# A nanobody against 6-carboxy-5,6,7,8-tetrahydropterin synthase

The target was 6-carboxy-5,6,7,8-tetrahydropterin synthase from Alphaproteobacteria.

Target sequence: MPFEITKSFSFDAAHQLGANVAPGHRYATVHGHSFEAELAFAGTPDPATGWIRDFDEINALVATLRATLDHSYLNDVPGLERPTLERLCQWLWERVKPQMPELVRVSVRRGSCREGCSYTGPDARA

Starting nanobody: QVQLVETGGGLVQPGGSLRLSCTASGFDFSNSIMTWYRQAPGKQRELVAVIFTRTGSTNYTDSVRGRFTISRDNTKNMVYLQMNSLKPEDTAVYYCNVFLNQSWGQGTQVTVSS

Backbone model:
């Protein structure tokens, strides 16, 4: 695919990873973070329009994602009961890819912690 | 609250046609991403067709492409699924939904049988 277009968005959310750590570990309590997500779409531009996917449609999809994630407790969002960066990437992929098959990559980072994850979909081979 | 009501299902012979309707309320329909799904007994619910109601842009799963057409009427808050050349494999309960909504309507049964 010769072209890639991207859309980034941010959201502020709280989460807890207590199930993943020993009692008393700093991740055992609720933490708030600012997250930045990026959706990447690839393809050949439609000859009639000149684009891979209308950004107006991408923006509408992103607005709905932000409405779900921003100012939320991620552990209460269905599918994010263990809200690692990897799970956030998978969660976004699982919801966006069926709606927009041009999706090729999802990235999420916590900028204040300089931590990030990138996901390109399930492995096609076992 | 989001409400979704599916109608138009029935029993049809292979090769036949049906038109499903979805009445939607409780959200900004004309700026939405609406999807038809189906679920056969013992199987996971699967995506069938997507429409972006503002632009009219559509996507289809491969097994229905060319046979099914999703459409909408923004003045009536309705989504339709025209199903042509029906096959026994299309037998399922059909549901509509809006992107990220977690609640489901009752669905409408489509049965394709001789």

The target's mostly helical site comprised an acidic patch (D54, D56, E57) beside R53, a largely nonpolar stretch (A60, L61, T64, L65, T68), and P78, W91, R95, P98, Q99 and M100. Numbering ran sequentially along each chain, following no antibody scheme.

Nothing was measured in a lab: both the structures and the effects of the swaps were computed. Each candidate made swaps in the incumbent, the best binder so far.

## The acidic patch and target R95

Candidate 1 swapped R to H at position 54 and T to F at position 55 in CDR2, and Q to E at position 102 in CDR3. The arginine had salt-bridged target D56, the threonine had hydrogen-bonded target E57, and the glutamine had touched target P78. The prediction flagged a possible affinity gain, and this became the incumbent.

Binder H54 made no lasting contact, F55 lay against target D56, and E102 kept target P78 while salt-bridging R95. Binder Y37 also gained a hydrogen bond to target Q99. The ring and the new charge pair may both have helped.

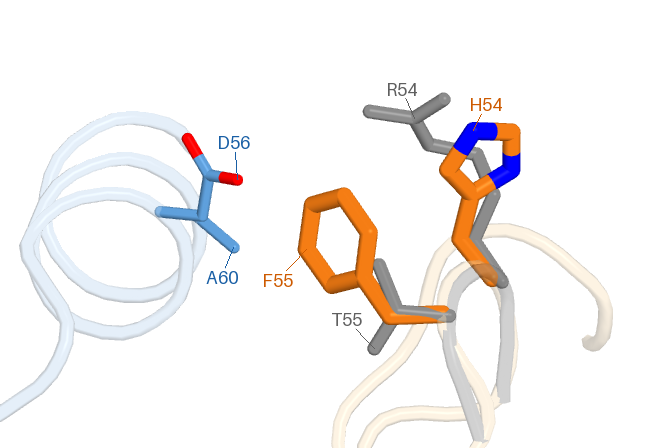
T to F at position 55 and R to H at position 54 near target D56 and A60, with old side chains overlaid in gray, new ones orange and target residues blue. Dashes in these pictures mark polar contacts in a single prediction; the text counts only contacts that most of the models share.

Candidate 2 swapped F to T at position 55 and E to L at position 102, replacing the ring on target D56 and the acid paired with target R95. Its affinity was estimated to be far lower than the incumbent's. Binder T55 regained its hydrogen bond to target E57, while L102 touched only target P78. That bond apparently could not repay the lost ring and salt bridge.

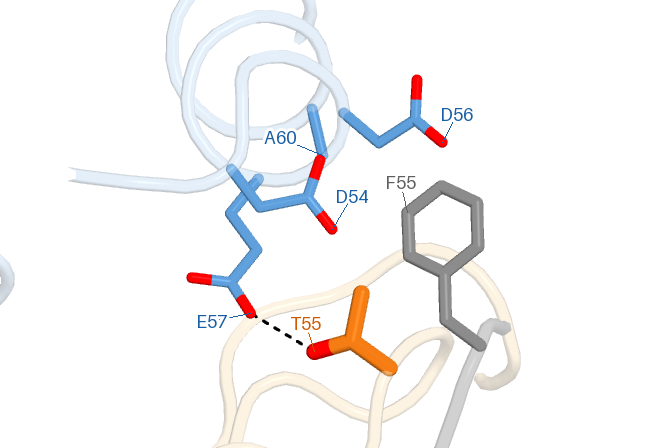
F to T at position 55, near target D56 and E57.

Candidate 3 swapped F to I at position 52 and S to N at position 57, both in CDR2. The phenylalanine had covered target E57 and A60, and the serine had hydrogen-bonded that same glutamate. The modelled complex seemed much more loosely bound. No reliable pose emerged, so contacts could not explain why.

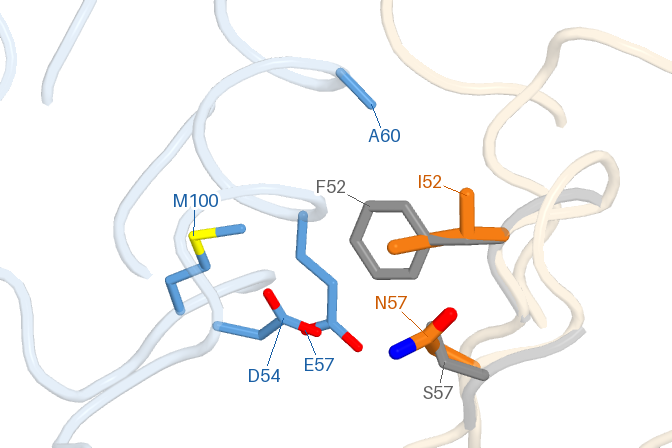
F to I at position 52 and S to N at position 57, overlaid on the earlier pose near target E57 and A60.

Candidate 4 swapped D to N at position 28, a CDR1 site without lasting target contact, and F to T at position 55, whose ring had touched target D56. By prediction, this likely made a looser binder. Binder N28 stayed out of contact and T55 hydrogen-bonded target E57, making the lost ring the likelier cause. The steeper drop in candidate 2 suggested that binder E102 mattered too.

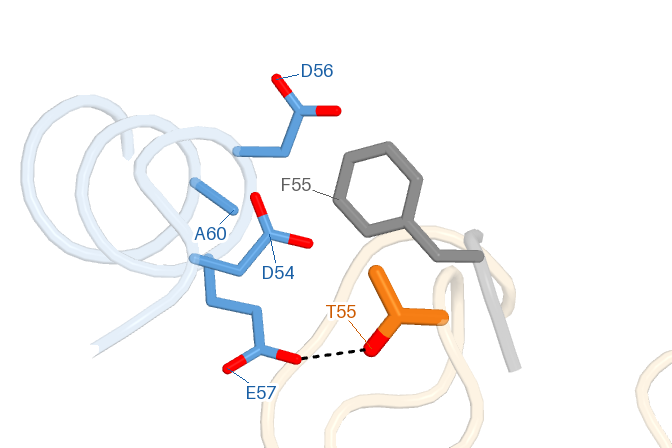
F to T at position 55, beside target D56, E57 and A60.

Candidate 5 swapped F to Y at position 52 and N to R at position 59 in CDR2. The ring had rested on target E57 and A60, and the asparagine had hydrogen-bonded target R53 and E57. Applied to the incumbent, the pair was predicted to favor binding, and both swaps were carried forward.

Binder Y52 kept the ring's contacts and added a hydrogen bond to target R53. Binder R59 salt-bridged target E57, despite lying against the like-charged R53, and binder F55 spread onto target E57 and A60. Fuller coverage of the patch plausibly outweighed the repulsion, though neither swap was tested alone.

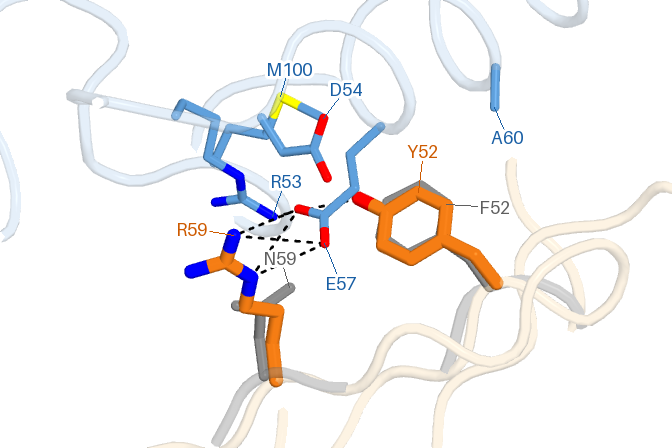
F to Y at position 52 and N to R at position 59, near target R53 and E57.

## The aromatic contacts of CDR2 and CDR3

Candidate 6 swapped Y to D at position 52, F to R at position 55 and L to A at position 100. Both rings had covered target E57 and A60, and the CDR3 leucine had touched target T64, L65, T68 and R95. The prediction flagged a possible large affinity loss. The binder could not be placed reliably, perhaps because so much nonpolar surface was gone.

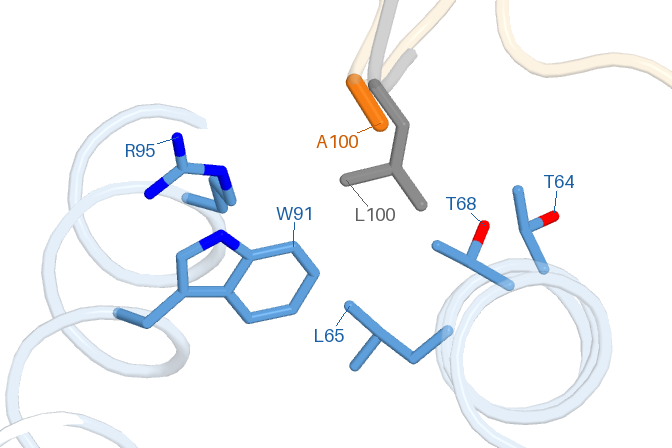
L to A at position 100, overlaid on the earlier pose near target L65 and T68.

Candidate 7 swapped Y to S at position 52, F to A at position 99 and E to M at position 102. The tyrosine had bonded to target R53, the glutamate to target R95, and the CDR3 phenylalanine had contacted target L61, T64, L65, R95 and Q99. Estimated affinity fell far below the incumbent's. The pose was uncertain, but losing two rings and a charge probably weakened both loops' grip.

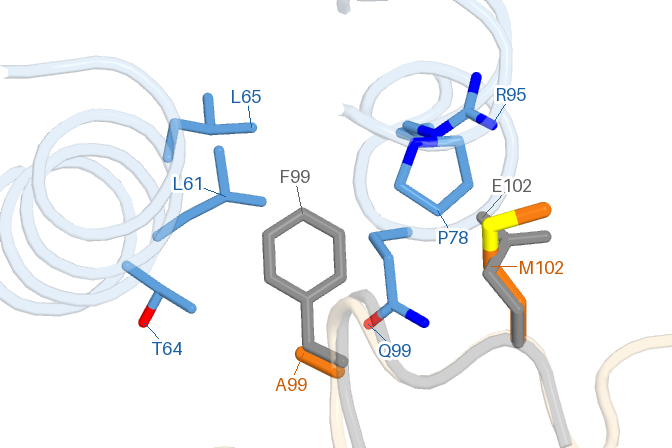
F to A at position 99 and E to M at position 102, overlaid on the earlier pose near target L61 and R95.

Candidate 8 swapped I to L at position 33 in CDR1, Y to F at position 52 and F to Y at position 99. Binder I33 and F99 had shared target L61, while binder Y52 had bonded to target R53. The modelled complex seemed far more loosely bound. Without a trustworthy pose, the cost of these chemically mild swaps went unexplained.

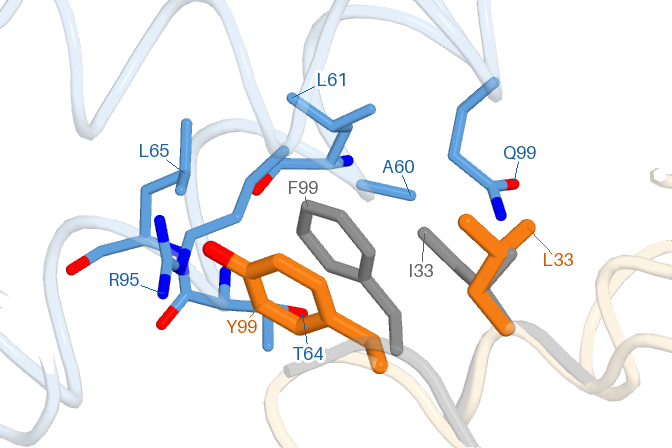
F to Y at position 99 and I to L at position 33, overlaid on the earlier pose near target L61.

Candidate 9 swapped V to P at position 50 and Y to L at position 52 in CDR2. The valine had grazed target Q99, and the tyrosine had reached target R53, E57 and A60. The likely result, as computed, was a much looser binder. Binder L52 touched only target E57, and binder R59 moved its salt bridge to the target's E102. Losing the ring may have unsettled its neighbors, or proline may have strained the backbone.

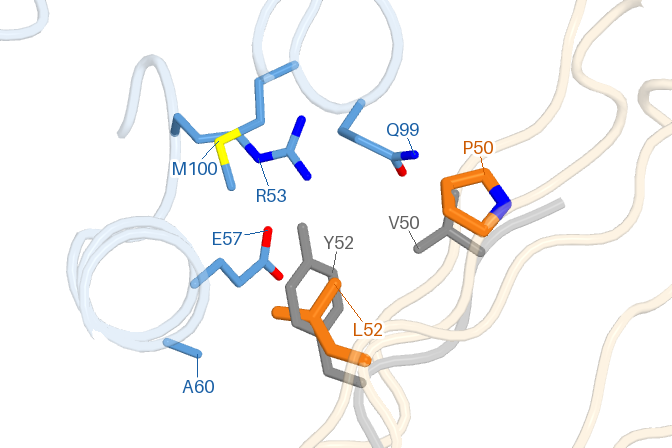
Y to L at position 52 and V to P at position 50, near target E57 and Q99.

Candidate 10 swapped Y to L at position 52, F to W at position 55 and R to Y at position 59. All three old residues had contacted target E57. The combination was predicted to disfavor binding strongly. It gave no dependable pose, although a neutral tyrosine could not have preserved arginine's salt bridge.

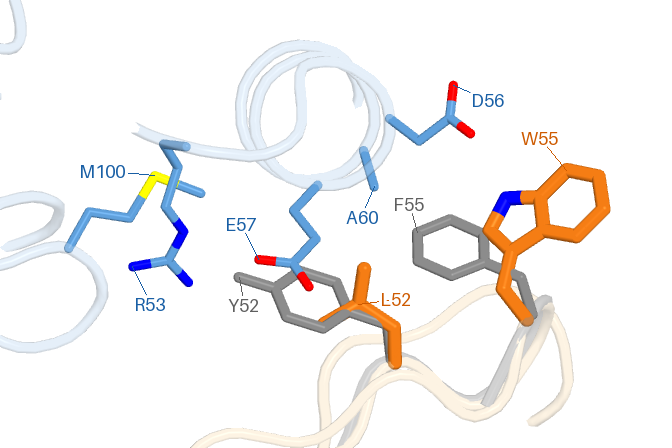
Y to L at position 52 and F to W at position 55, overlaid on the earlier pose near target D56 and E57.

Candidate 11 swapped V to L at position 50, Y to L at position 52 and S to T at position 57. The valine had skimmed target Q99, and the others had met target E57. A possible large affinity loss was flagged in the prediction. Placement was uncertain, but binder L52, shared with the previous two candidates, was a reasonable suspect.

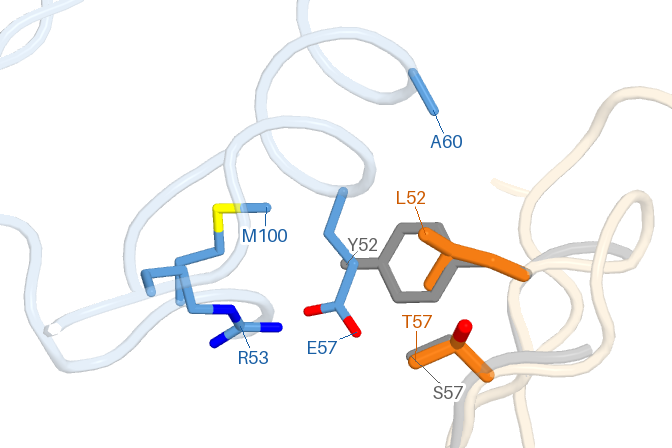
Y to L at position 52 and S to T at position 57, overlaid on the earlier pose near target R53 and E57.

## CDR3 and the target's helices

Candidate 12 swapped F to Y at position 99 and L to M at position 100, where both old residues had touched target T64, L65 and R95. Its affinity was estimated to be lower than the incumbent's. Yet binder Y99 added a hydrogen bond to the backbone of target R95, and binder M100 reached target W91. Binder Y52 lost its bond to target R53, but the contacts offered no clear explanation.

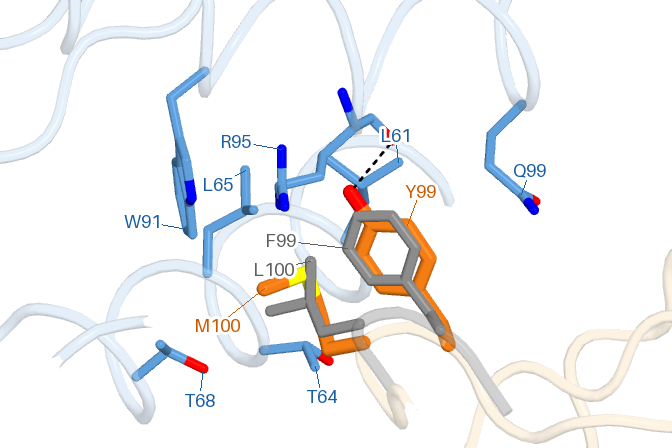
F to Y at position 99 and L to M at position 100, near target W91 and R95.

Candidate 13 swapped F to I at position 99 and E to D at position 102. The ring had spanned the target's helices, and the glutamate had paired with target R95. The modelled complex seemed much more loosely bound. Binder I99 missed target L65 and R95, and binder D102 formed no salt bridge. Both side chains were probably too short.

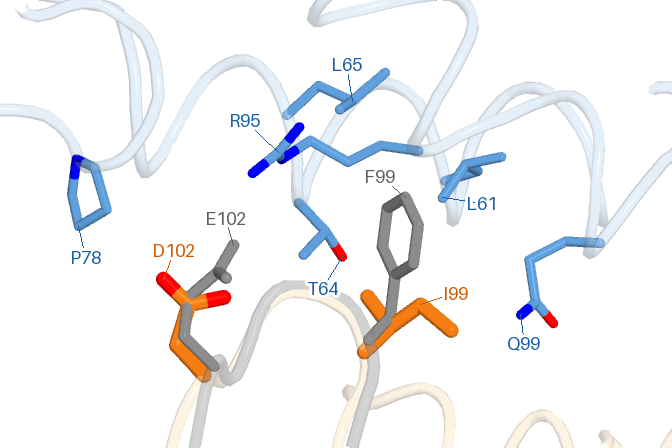
F to I at position 99 and E to D at position 102, near target L65 and R95.

## CDR2 around target E57

Candidate 14 swapped V to P at position 50, F to H at position 55 and S to T at position 57. The valine had brushed target Q99, the ring had covered target D56, E57 and A60, and the serine had hydrogen-bonded target E57. This likely made a looser binder, according to the prediction. Binder H55 held no steady contact and T57 lost the hydrogen bond, either of which could have contributed. Since candidate 9 shared the proline and fell further, its leucine looked more suspect still.

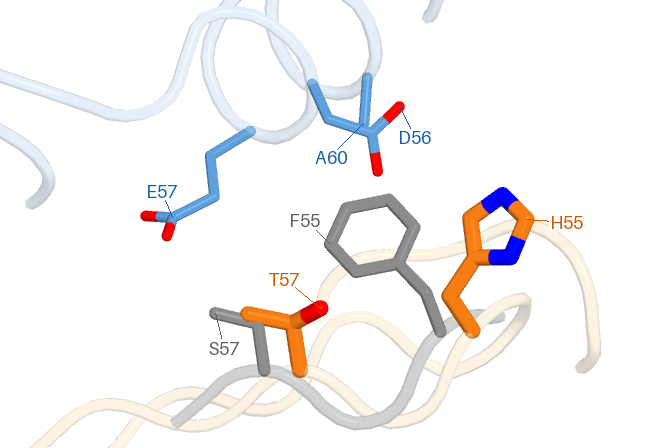
F to H at position 55 and S to T at position 57, near target D56 and E57.

Candidate 15 swapped Y to W at position 52, R to N at position 59 and E to L at position 102. The old residues had bonded to target R53, E57 and R95, respectively. Together, the swaps were computed to disfavor binding heavily. All three bonds vanished. Binder W52 reached target M100 and binder N59 bonded to the backbone of target Q99, apparently poor compensation.

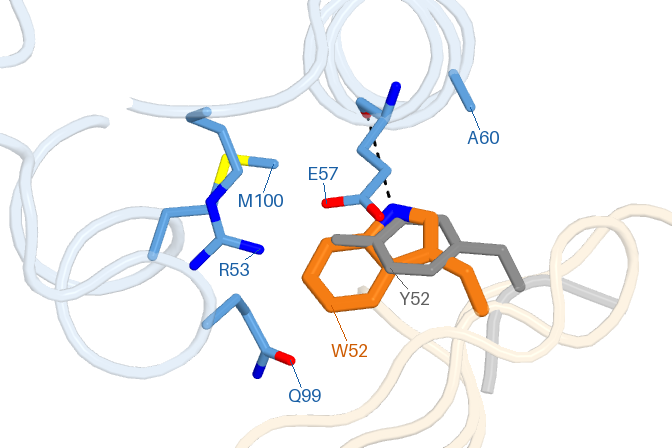
Y to W at position 52, near target E57 and M100.

## Binder positions 99 and 100

Candidate 16 swapped R to L at position 59 and F to T at position 99, replacing the charge partner of target E57 and the ring against target L61 and L65. The prediction raised a flag for a possible steep affinity loss. No credible pose formed, perhaps because both ends of the interface had lost an anchor.

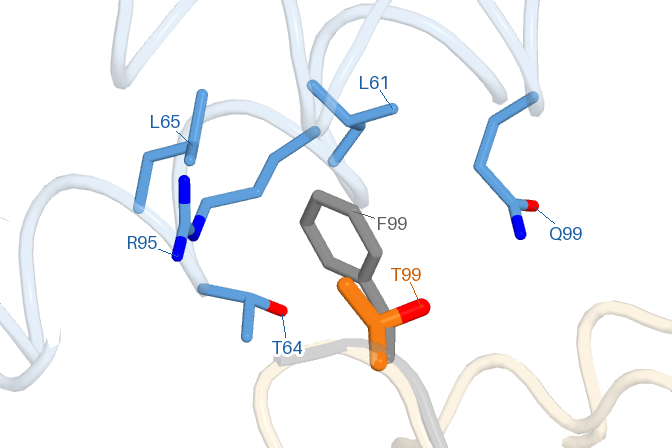
F to T at position 99, overlaid on the earlier pose near target L61 and L65.

Candidate 17 swapped F to W at position 99 and L to N at position 100, both previously against target T64, L65 and R95. Its estimated affinity was far below the incumbent's. The pose was unresolved; tryptophan may have been too bulky, or asparagine too polar, for this surface.

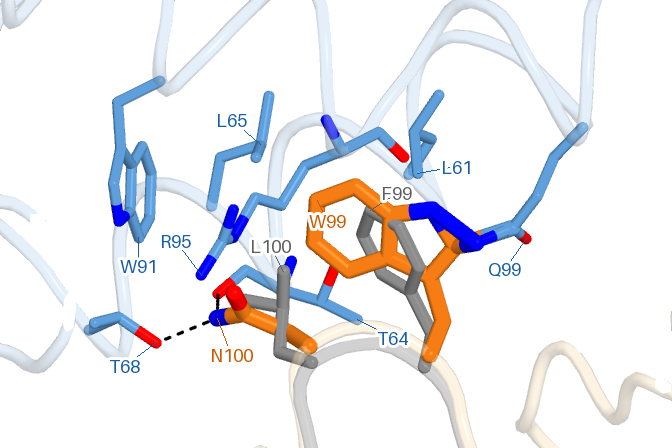
F to W at position 99 and L to N at position 100, near target T64 and L65.

Candidate 18 swapped V to I at position 50 and L to F at position 100. The valine had hardly reached target Q99, while the leucine had contacted target T64, L65, T68 and R95. The modelled complex seemed far more loosely bound. Binder I50 settled against target Q99, but binder F100 kept only target T64, suggesting that a rigid ring fitted poorly there.

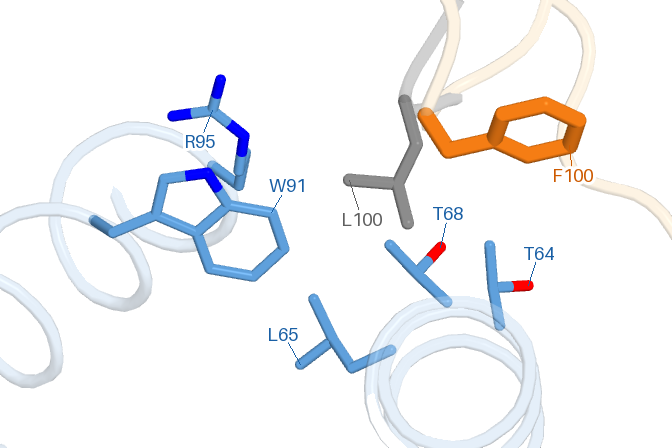
L to F at position 100, near target T64, L65 and T68.

## The whole interface

Candidate 5 was the best design overall, predicted to bind far better than the start. It carried Y52, H54, F55, R59 and E102.

Final sequence: QVQLVETGGGLVQPGGSLRLSCTASGFDFSNSIMTWYRQAPGKQRELVAVIYTHFGSTRYTDSVRGRFTISRDNTKNMVYLQMNSLKPEDTAVYYCNVFLNESWGQGTQVTVSS

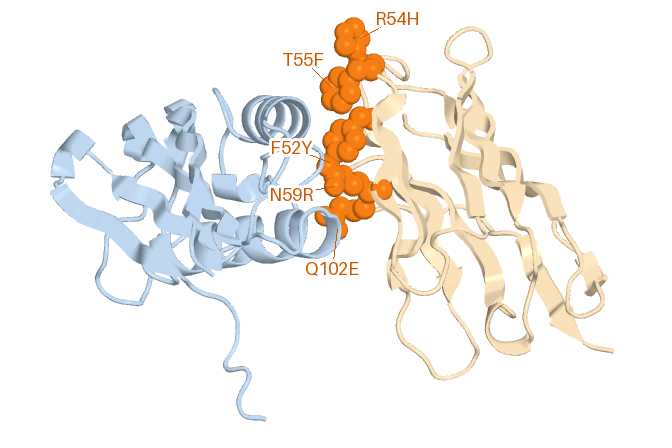
The final complex, with the target pale blue, the binder pale orange and side chains that differ from the start as orange spheres.

At the target's acidic patch, the predictions favored six-membered rings at binder positions 52 and 55 (tyrosine and phenylalanine), with binder S57 and R59 bonding to target E57. Across the helices, they favored binder F99 and L100 for nonpolar packing, and binder E102, an acid long enough to reach target R95. Binder I33 added support on target L61, as did binder T35, Y37 and L47 on target Q99.

The predictions disfavored designs with a nonaromatic residue at binder position 52, 55 or 99, tryptophan at any of them, a replacement for L100, or a shortened or neutral residue at 102. Because swaps always came in groups, each preference remained an inference.